The starting design is a 122-residue nanobody, modelled against a RelE/ParE family toxin from a Burkholderiales type II toxin-antitoxin system.

Target: MHTSGPHITTLKRLPRFERDYKSLSSKLQQAVAAAVADLMKHPIPNSRRLHSLRGHRNPKIFTIDVMSNHAYKISFEIDGETAILRRVATHKHIDDAP

Starting design: EVQLQASGGGFVQPGGSLRLSCAASGATFSNYAMGWFRQAPGKEREFVSAIGFGGGGTHYYADSVKGRFTISRDNSKNTVYLQMNSLRAEDTATYYCAWGFVVLSPNNVDYWGQGTQVTVSS

Modelled complex:
């Protein structure tokens, strides 16, 4: 059976992700938790708009949307079946410093 | 450091009910998820149910328990509950409380409680 996209079974969180997450409103924290749960599905839902960021190749940095309005994103690296969560921030901040 | 105290296990006949409790201490309860896993002898620890933080938090259930088990949380007591109804022999297991950011698989659990035994016996 062919399945496209990553298969994430394990999460790690960088200290910056922990700080970002703790600074969010409780409504945004719930949205982040839902997005991360979707990250662990195979395939990841298309609504999360998984893609890699230009100019980041070693390591590759990926993003998914937190909300349908695309205002917030989660950036992460993939190592095997592990997603290493880097940041959660506005679209602009993620583009500037993923 | 988070400490988790689980209780409420016991012996019950098929079709019976039990309510598990897990109290958390040592960390901010409302910012993290909690849940339940179970492990029968000779089997891997498997996901049962999880609840996100806050009153609007998402509830998750394994397919095998949907409709029979209900998870809830009381932030004032830092406690999560698992109401288990219509119990079956295959629900027999040690049940472990779990705490973390996303507690949907054993690899993502930050802290485990001690197990509490549930035995469903005809």
């Amino acid at each position: 059976m062919h399945t496209s996209g990553p298969h994430i079974t394990t999460l790690k969180r960088l200290p910056r992700f922990e700080r970002d997450y703790k600074s969010l409103s409780s409504k945004l924290q719930q949205a982040v938790a839902a997005a991360v749960a979707d990250l662990m599905k195979h395939p990841i839902p298309n609504s999360r708009r998984l893609h890699s960021l230009r100019g980041h190749r070693n390591p590759k940095i990926f993003t998914i949307d937190v909300m349908s309005n695309h205002a917030y994103k989660i950036s992460f690296e993939i190592d095997g079946e592990t997603a290493i969560l880097r940041r959660v921030a506005t679209h602009k901040h993620i583009d500037d410093a993923p | 450091e988070v400490q988790l105290q689980a209780s409420g296990g016991g012996f019950v006949q098929p079709g019976g009910s039990l309510r598990l409790s897990c109290a958390a201490s040592g960390a901010t309860f409302s910012n993290y998820a909690m849940g339940w896993f179970r492990q029968a002898p000779g089997k891997e620890r498997e996901f049962v149910s999880a609840i996100g933080f806050g009153g609007g938090g998402t509830h998750y259930y394994a397919d095998s328990v949907k409709g029979r088990f209900t998870i809830s949380r009381d932030n004032s007591k830092n406690t999560v509950y698992l109401q288990m109804n219509s119990l079956r022999a295959e629900d027999t297991a040690t049940y472990y409380c779990a705490w973390g950011f996303v507690v949907l698989s054993p690899n993502n659990v930050d802290y485990w409680g001690q197990g509490t035994q549930v035995t469903v016996s005809s």

Numbering is sequential along each chain and follows no antibody scheme. In the binder's CDR3 loop, Phe101 and Val102 rest against a largely hydrophobic patch around target Val36, Asn108 hydrogen-bonds to the target backbone at Thr9 and Leu11, and Asp110 forms a salt bridge with target Arg13. CDR1's Tyr32 hydrogen-bonds to target Glu18, while CDR2's Phe53 lies against Gln29 and Gln30 on a target helix.

All structures and outcomes here are computed predictions, untested by experiment.

## Design 1

Is the Phe101Leu variant predicted to bind less well than the starting design?

Result: No, better, and it becomes the running best. Leucine retains phenylalanine's contacts with target Arg13, Phe17, Tyr21 and Val36 and adds Ala33, while binder Val102 shifts from target Leu11 to Ala37. The smaller hydrophobic side chain probably fits more snugly.

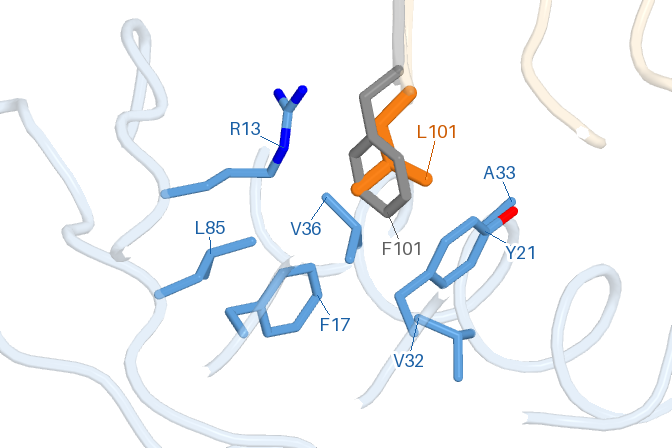
Phe101Leu, old side chain gray and new orange, with target residues including Phe17, Tyr21 and Val36 in blue. These views use one predicted model apiece and draw its polar contacts as dashes; the text goes by what most predictions agree on, which may be fewer bonds.

## Design 2

Where does Asp110Ser stand against the running best in predicted binding?

Result: Behind it. Serine lacks the negative charge that pairs with target Arg13, a likely reason the binder can no longer be placed reliably.

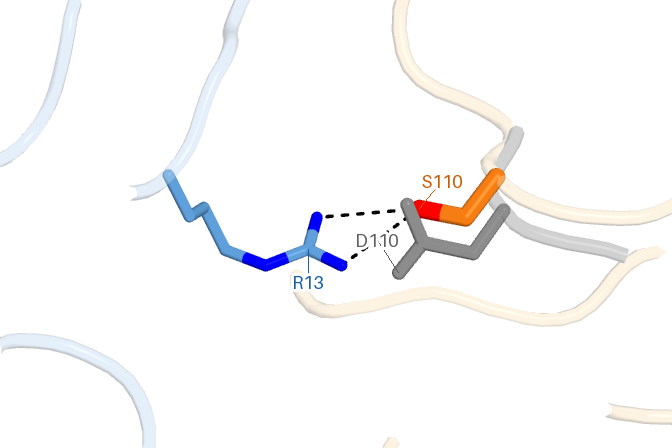
Asp110Ser beside target Arg13.

## Design 3

True or false: Gly55Asp would outperform the running best in modelled binding.

Result: False, the two roughly tie. This CDR2 glycine only grazes target Gln30, and aspartate finds no lasting partner, suggesting a peripheral position.

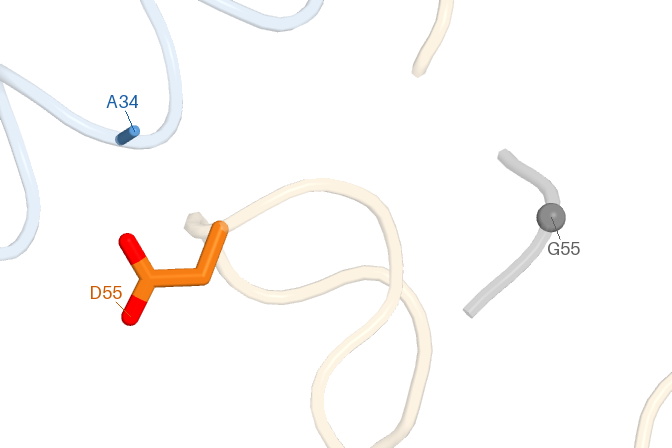
Gly55Asp near target Ala34, with the old binder overlaid on the new pose.

## Design 4

You need predicted binding at least as good as the running best's. Does Asn108Leu clear that bar?

Result: Yes, it about matches it, though Asn108 stays. Leucine gives up the hydrogen bonds to the target backbone but lies against Thr10, Leu11 and Met40, so hydrophobic contact may offset the loss.

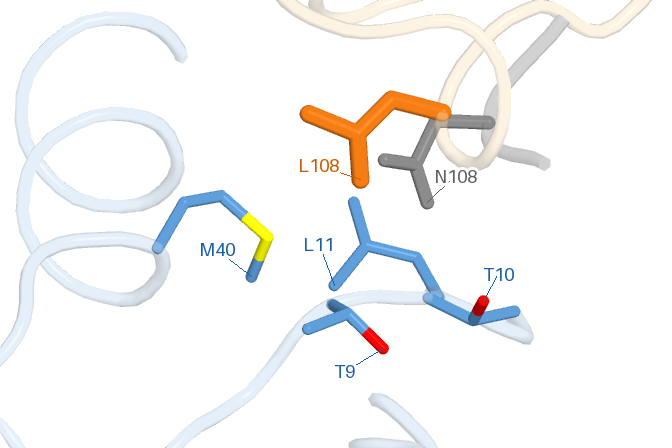
Asn108Leu with target Thr9, Thr10, Leu11 and Met40.

## Design 5

Is Val102Trp expected to bind less well than the running best?

Result: Yes, far less well. Valine sits against Val36 and Ala37 on the target helix, whereas the variant has no dependable placement. Tryptophan's double ring is probably too bulky here.

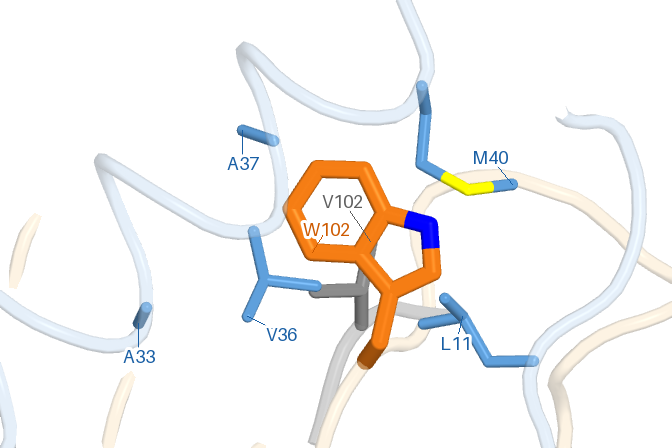
Val102Trp with target Leu11, Ala33, Val36, Ala37 and Met40.

## Design 6

Where does Leu101Glu fall relative to the running best in computed binding?

Result: Far behind. Leucine nestles among target Phe17, Tyr21, Ala33 and Val36; with glutamate, the binding arrangement becomes uncertain. Burying a charge here is likely costly, even with target Arg13 nearby.

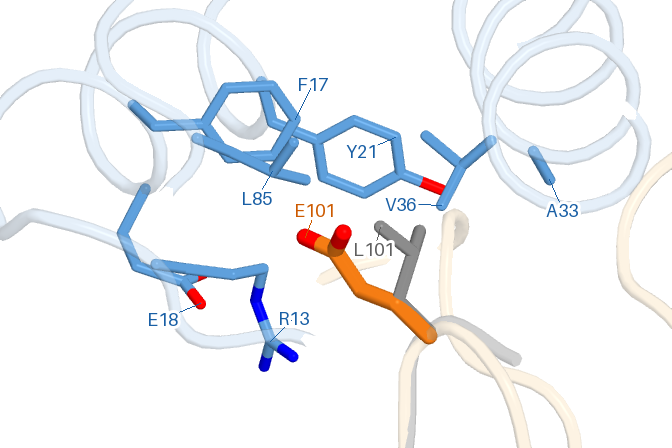
Leu101Glu overlaid on the earlier pose, with target residues including Arg13, Phe17 and Tyr21.

## Design 7

True or false: Phe53Pro is predicted to outperform the running best.

Result: True, by a wide margin, and it joins Leu101 in the running best. Contact moves from the target's polar Gln29 and Gln30 to Ala33. Proline's compact ring may suit that small nonpolar side chain and also stiffen CDR2.

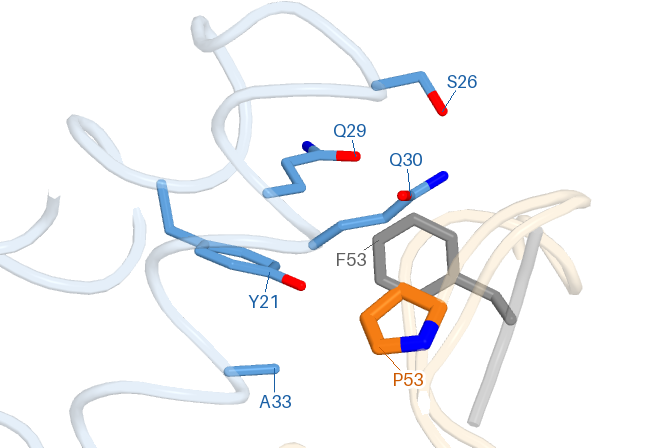
Phe53Pro with target residues including Gln29, Gln30 and Ala33.

## Design 8

Does Leu104Met at least equal the running best in predicted binding?

Result: No, it falls short. Either side chain at this CDR3 position merely brushes target Ala37, so the contacts do not explain the drop.

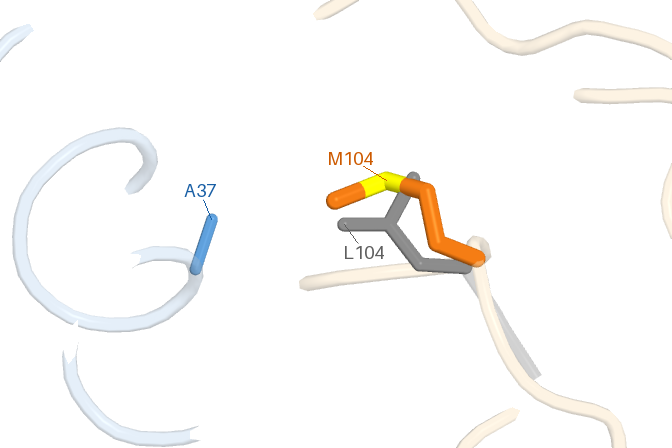
Leu104Met beside target Ala37.

## Design 9

Is Tyr32Ile predicted to bind less well than the running best?

Result: Yes, much less well. Tyrosine hydrogen-bonds to target Glu18 and leans on target Tyr21. Isoleucine, shorter and without a hydroxyl, loses the bond and most of that packing, which probably explains the decline.

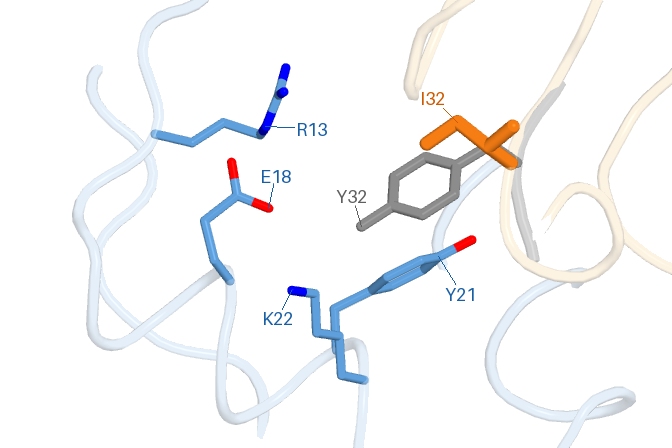
Tyr32Ile with target Arg13, Glu18, Tyr21 and Lys22.

## Design 10

Where does Pro53Ser stand against the running best in modelled binding?

Result: Far behind. Proline's packing against target Ala33 gives way to glancing contact with Gln30 and Ala33. Small size alone appears insufficient.

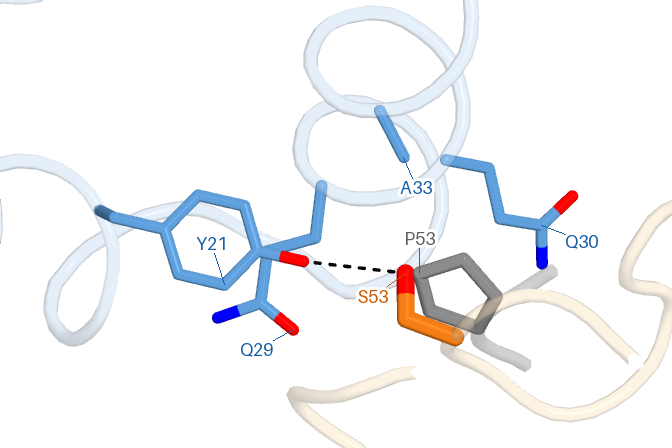
Pro53Ser with target Tyr21, Gln29, Gln30 and Ala33.

## Design 11

True or false: Tyr32Ile + Ser105Ala would beat the running best in predicted binding.

Result: False, it would do far worse. The bond to target Glu18 disappears again, and CDR3's position 105 loses its faint contact with target Thr9 and Met40. New hydrogen bonds from binder Asn31 and Asn107 to target Ser26 and Thr10, respectively, bring no rescue. Tyr32Ile alone causes a large drop, making it the likely cause.

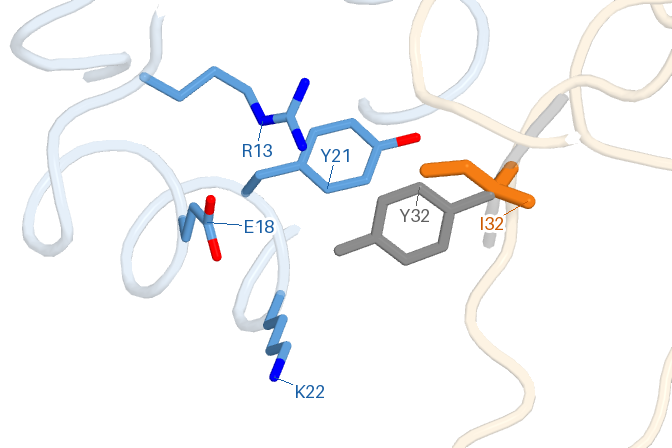
The Tyr32Ile swap of this pair, with target Arg13, Glu18, Tyr21 and Lys22.

## Design 12

With the running best as the bar for computed binding, does Pro53Thr clear it?

Result: No, it falls far short. Threonine skims target Tyr21, Gln29, Gln30 and Ala33 without settling against any. Like serine, it lacks the rigid, nonpolar ring that seems to matter here.

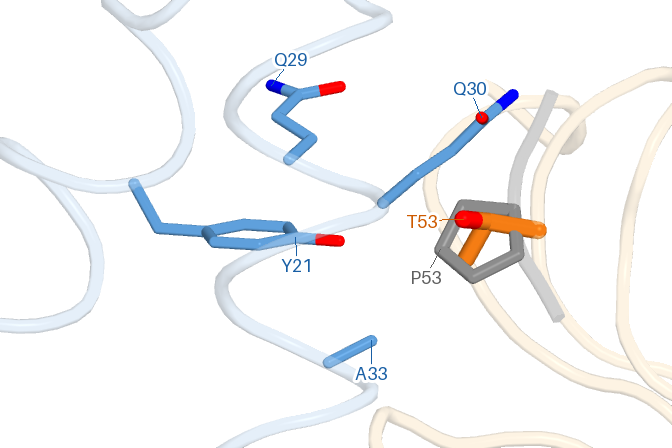
Pro53Thr with target Tyr21, Gln29, Gln30 and Ala33.

## Design 13

Is Asp110Tyr expected to bind less well than the running best?

Result: Yes, far less well. Tyrosine touches and hydrogen-bonds to target Arg13, but the salt bridge is gone. Binder Leu101 also loses contact with that arginine, and binder Asn108 loses its bond to target Thr9. Together with Asp110Ser, this suggests the charge matters.

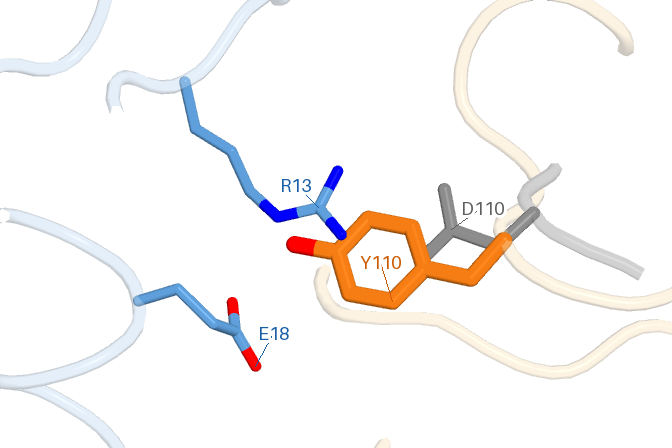
Asp110Tyr with target Arg13 and Glu18.

## Design 14

Where do the predictions place Asn31Ala + Ser105Lys relative to the running best?

Result: About level, and neither swap is kept. In CDR1, alanine preserves the backbone hydrogen bond to target Tyr21 but loses contact with Gln29, while lysine gains packing against target Met40. The effects may cancel, or both may be small.

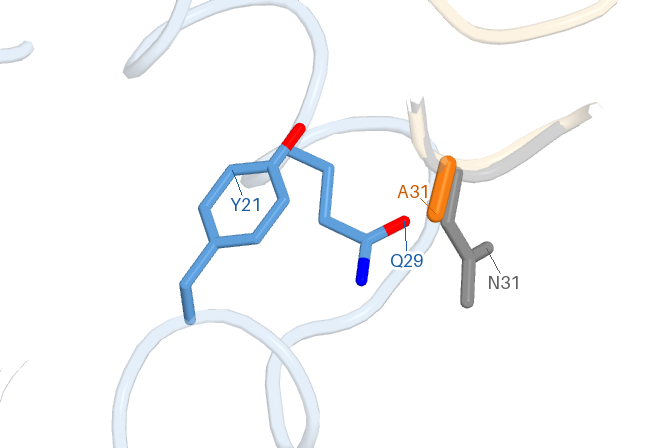
Asn31Ala with target Tyr21 and Gln29.

## Design 15

True or false: Tyr32Trp would outperform the running best in modelled binding.

Result: False, it would underperform. Tryptophan trades the contacts with target Glu18 and Tyr21 for packing against Arg13, which binder Leu101 no longer contacts. An aromatic ring alone apparently cannot replace tyrosine's shape and hydroxyl.

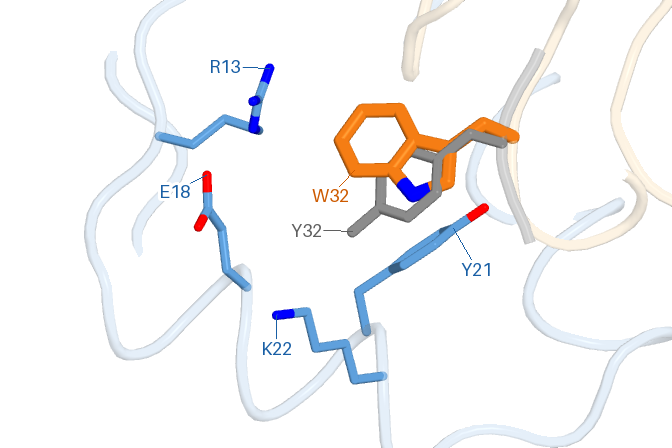
Tyr32Trp with target Arg13, Glu18, Tyr21 and Lys22.

## Design 16

You need a design predicted to match the running best or better. Does Asn31Ser + Asn107Arg qualify?

Result: Yes, it surpasses it, and both swaps are carried forward. Serine keeps the backbone bond to target Tyr21 and replaces packing against Gln29 with a hydrogen bond. In CDR3, where asparagine hardly reaches target Thr9 and Thr10, the longer arginine lies against both and hydrogen-bonds to Thr9. Either swap, or both, could supply the gain.

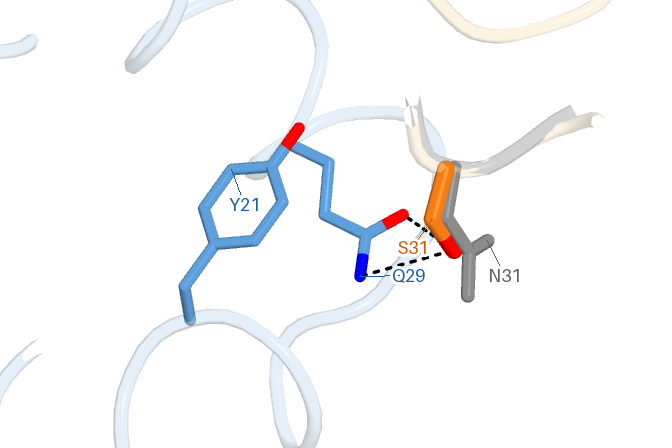
Asn31Ser with target Tyr21 and Gln29.

## Design 17

Is Gly57Ser predicted to bind less well than the running best?

Result: No, about as well, and Gly57 stays. Both residues only graze target Gln30, so this CDR2 position probably contributes little.

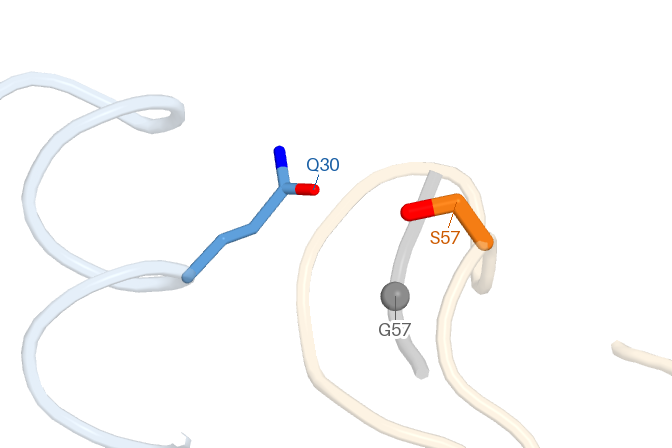
Gly57Ser beside target Gln30.

## What the target wants

The overall best is design 16, carrying Asn31Ser + Phe53Pro + Phe101Leu + Asn107Arg. Its interface is confidently modelled, and its predicted binding is far better than the starting design's.

Final design: EVQLQASGGGFVQPGGSLRLSCAASGATFSSYAMGWFRQAPGKEREFVSAIGPGGGGTHYYADSVKGRFTISRDNSKNTVYLQMNSLRAEDTATYYCAWGLVVLSPRNVDYWGQGTQVTVSS

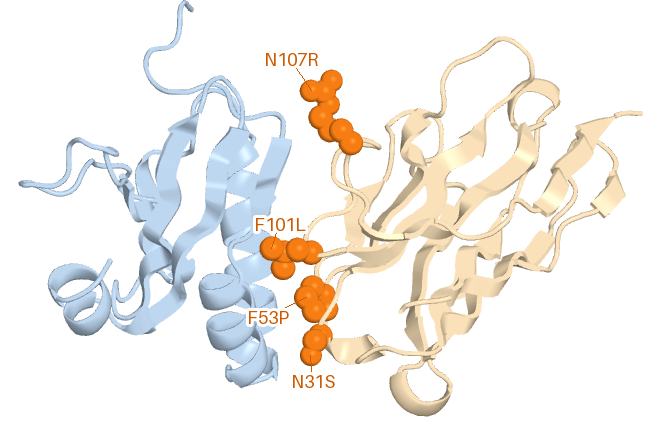
The final complex, target pale blue and binder pale orange, with side chains that differ from the start as orange spheres.

The predictions favor compact nonpolar binder residues against the target's helices: Leu101 among Phe17, Tyr21, Ala33 and Val36, Val102 against Val36 and Ala37, and Pro53 on Ala33. Around these, they favor binder Tyr32 bonding to target Glu18 and a negatively charged Asp110 facing target Arg13. Binder Ser31 and Arg107 are favored as a pair, adding hydrogen bonds to target Gln29 and Thr9.

Binder position 108 accepts asparagine or leucine, and 55 and 57 tolerate the swaps tried. The predictions disfavor a negative charge at 101, great bulk at 102, phenylalanine or small polar residues at 53, isoleucine or tryptophan at 32, methionine at 104, and loss of the charge at 110.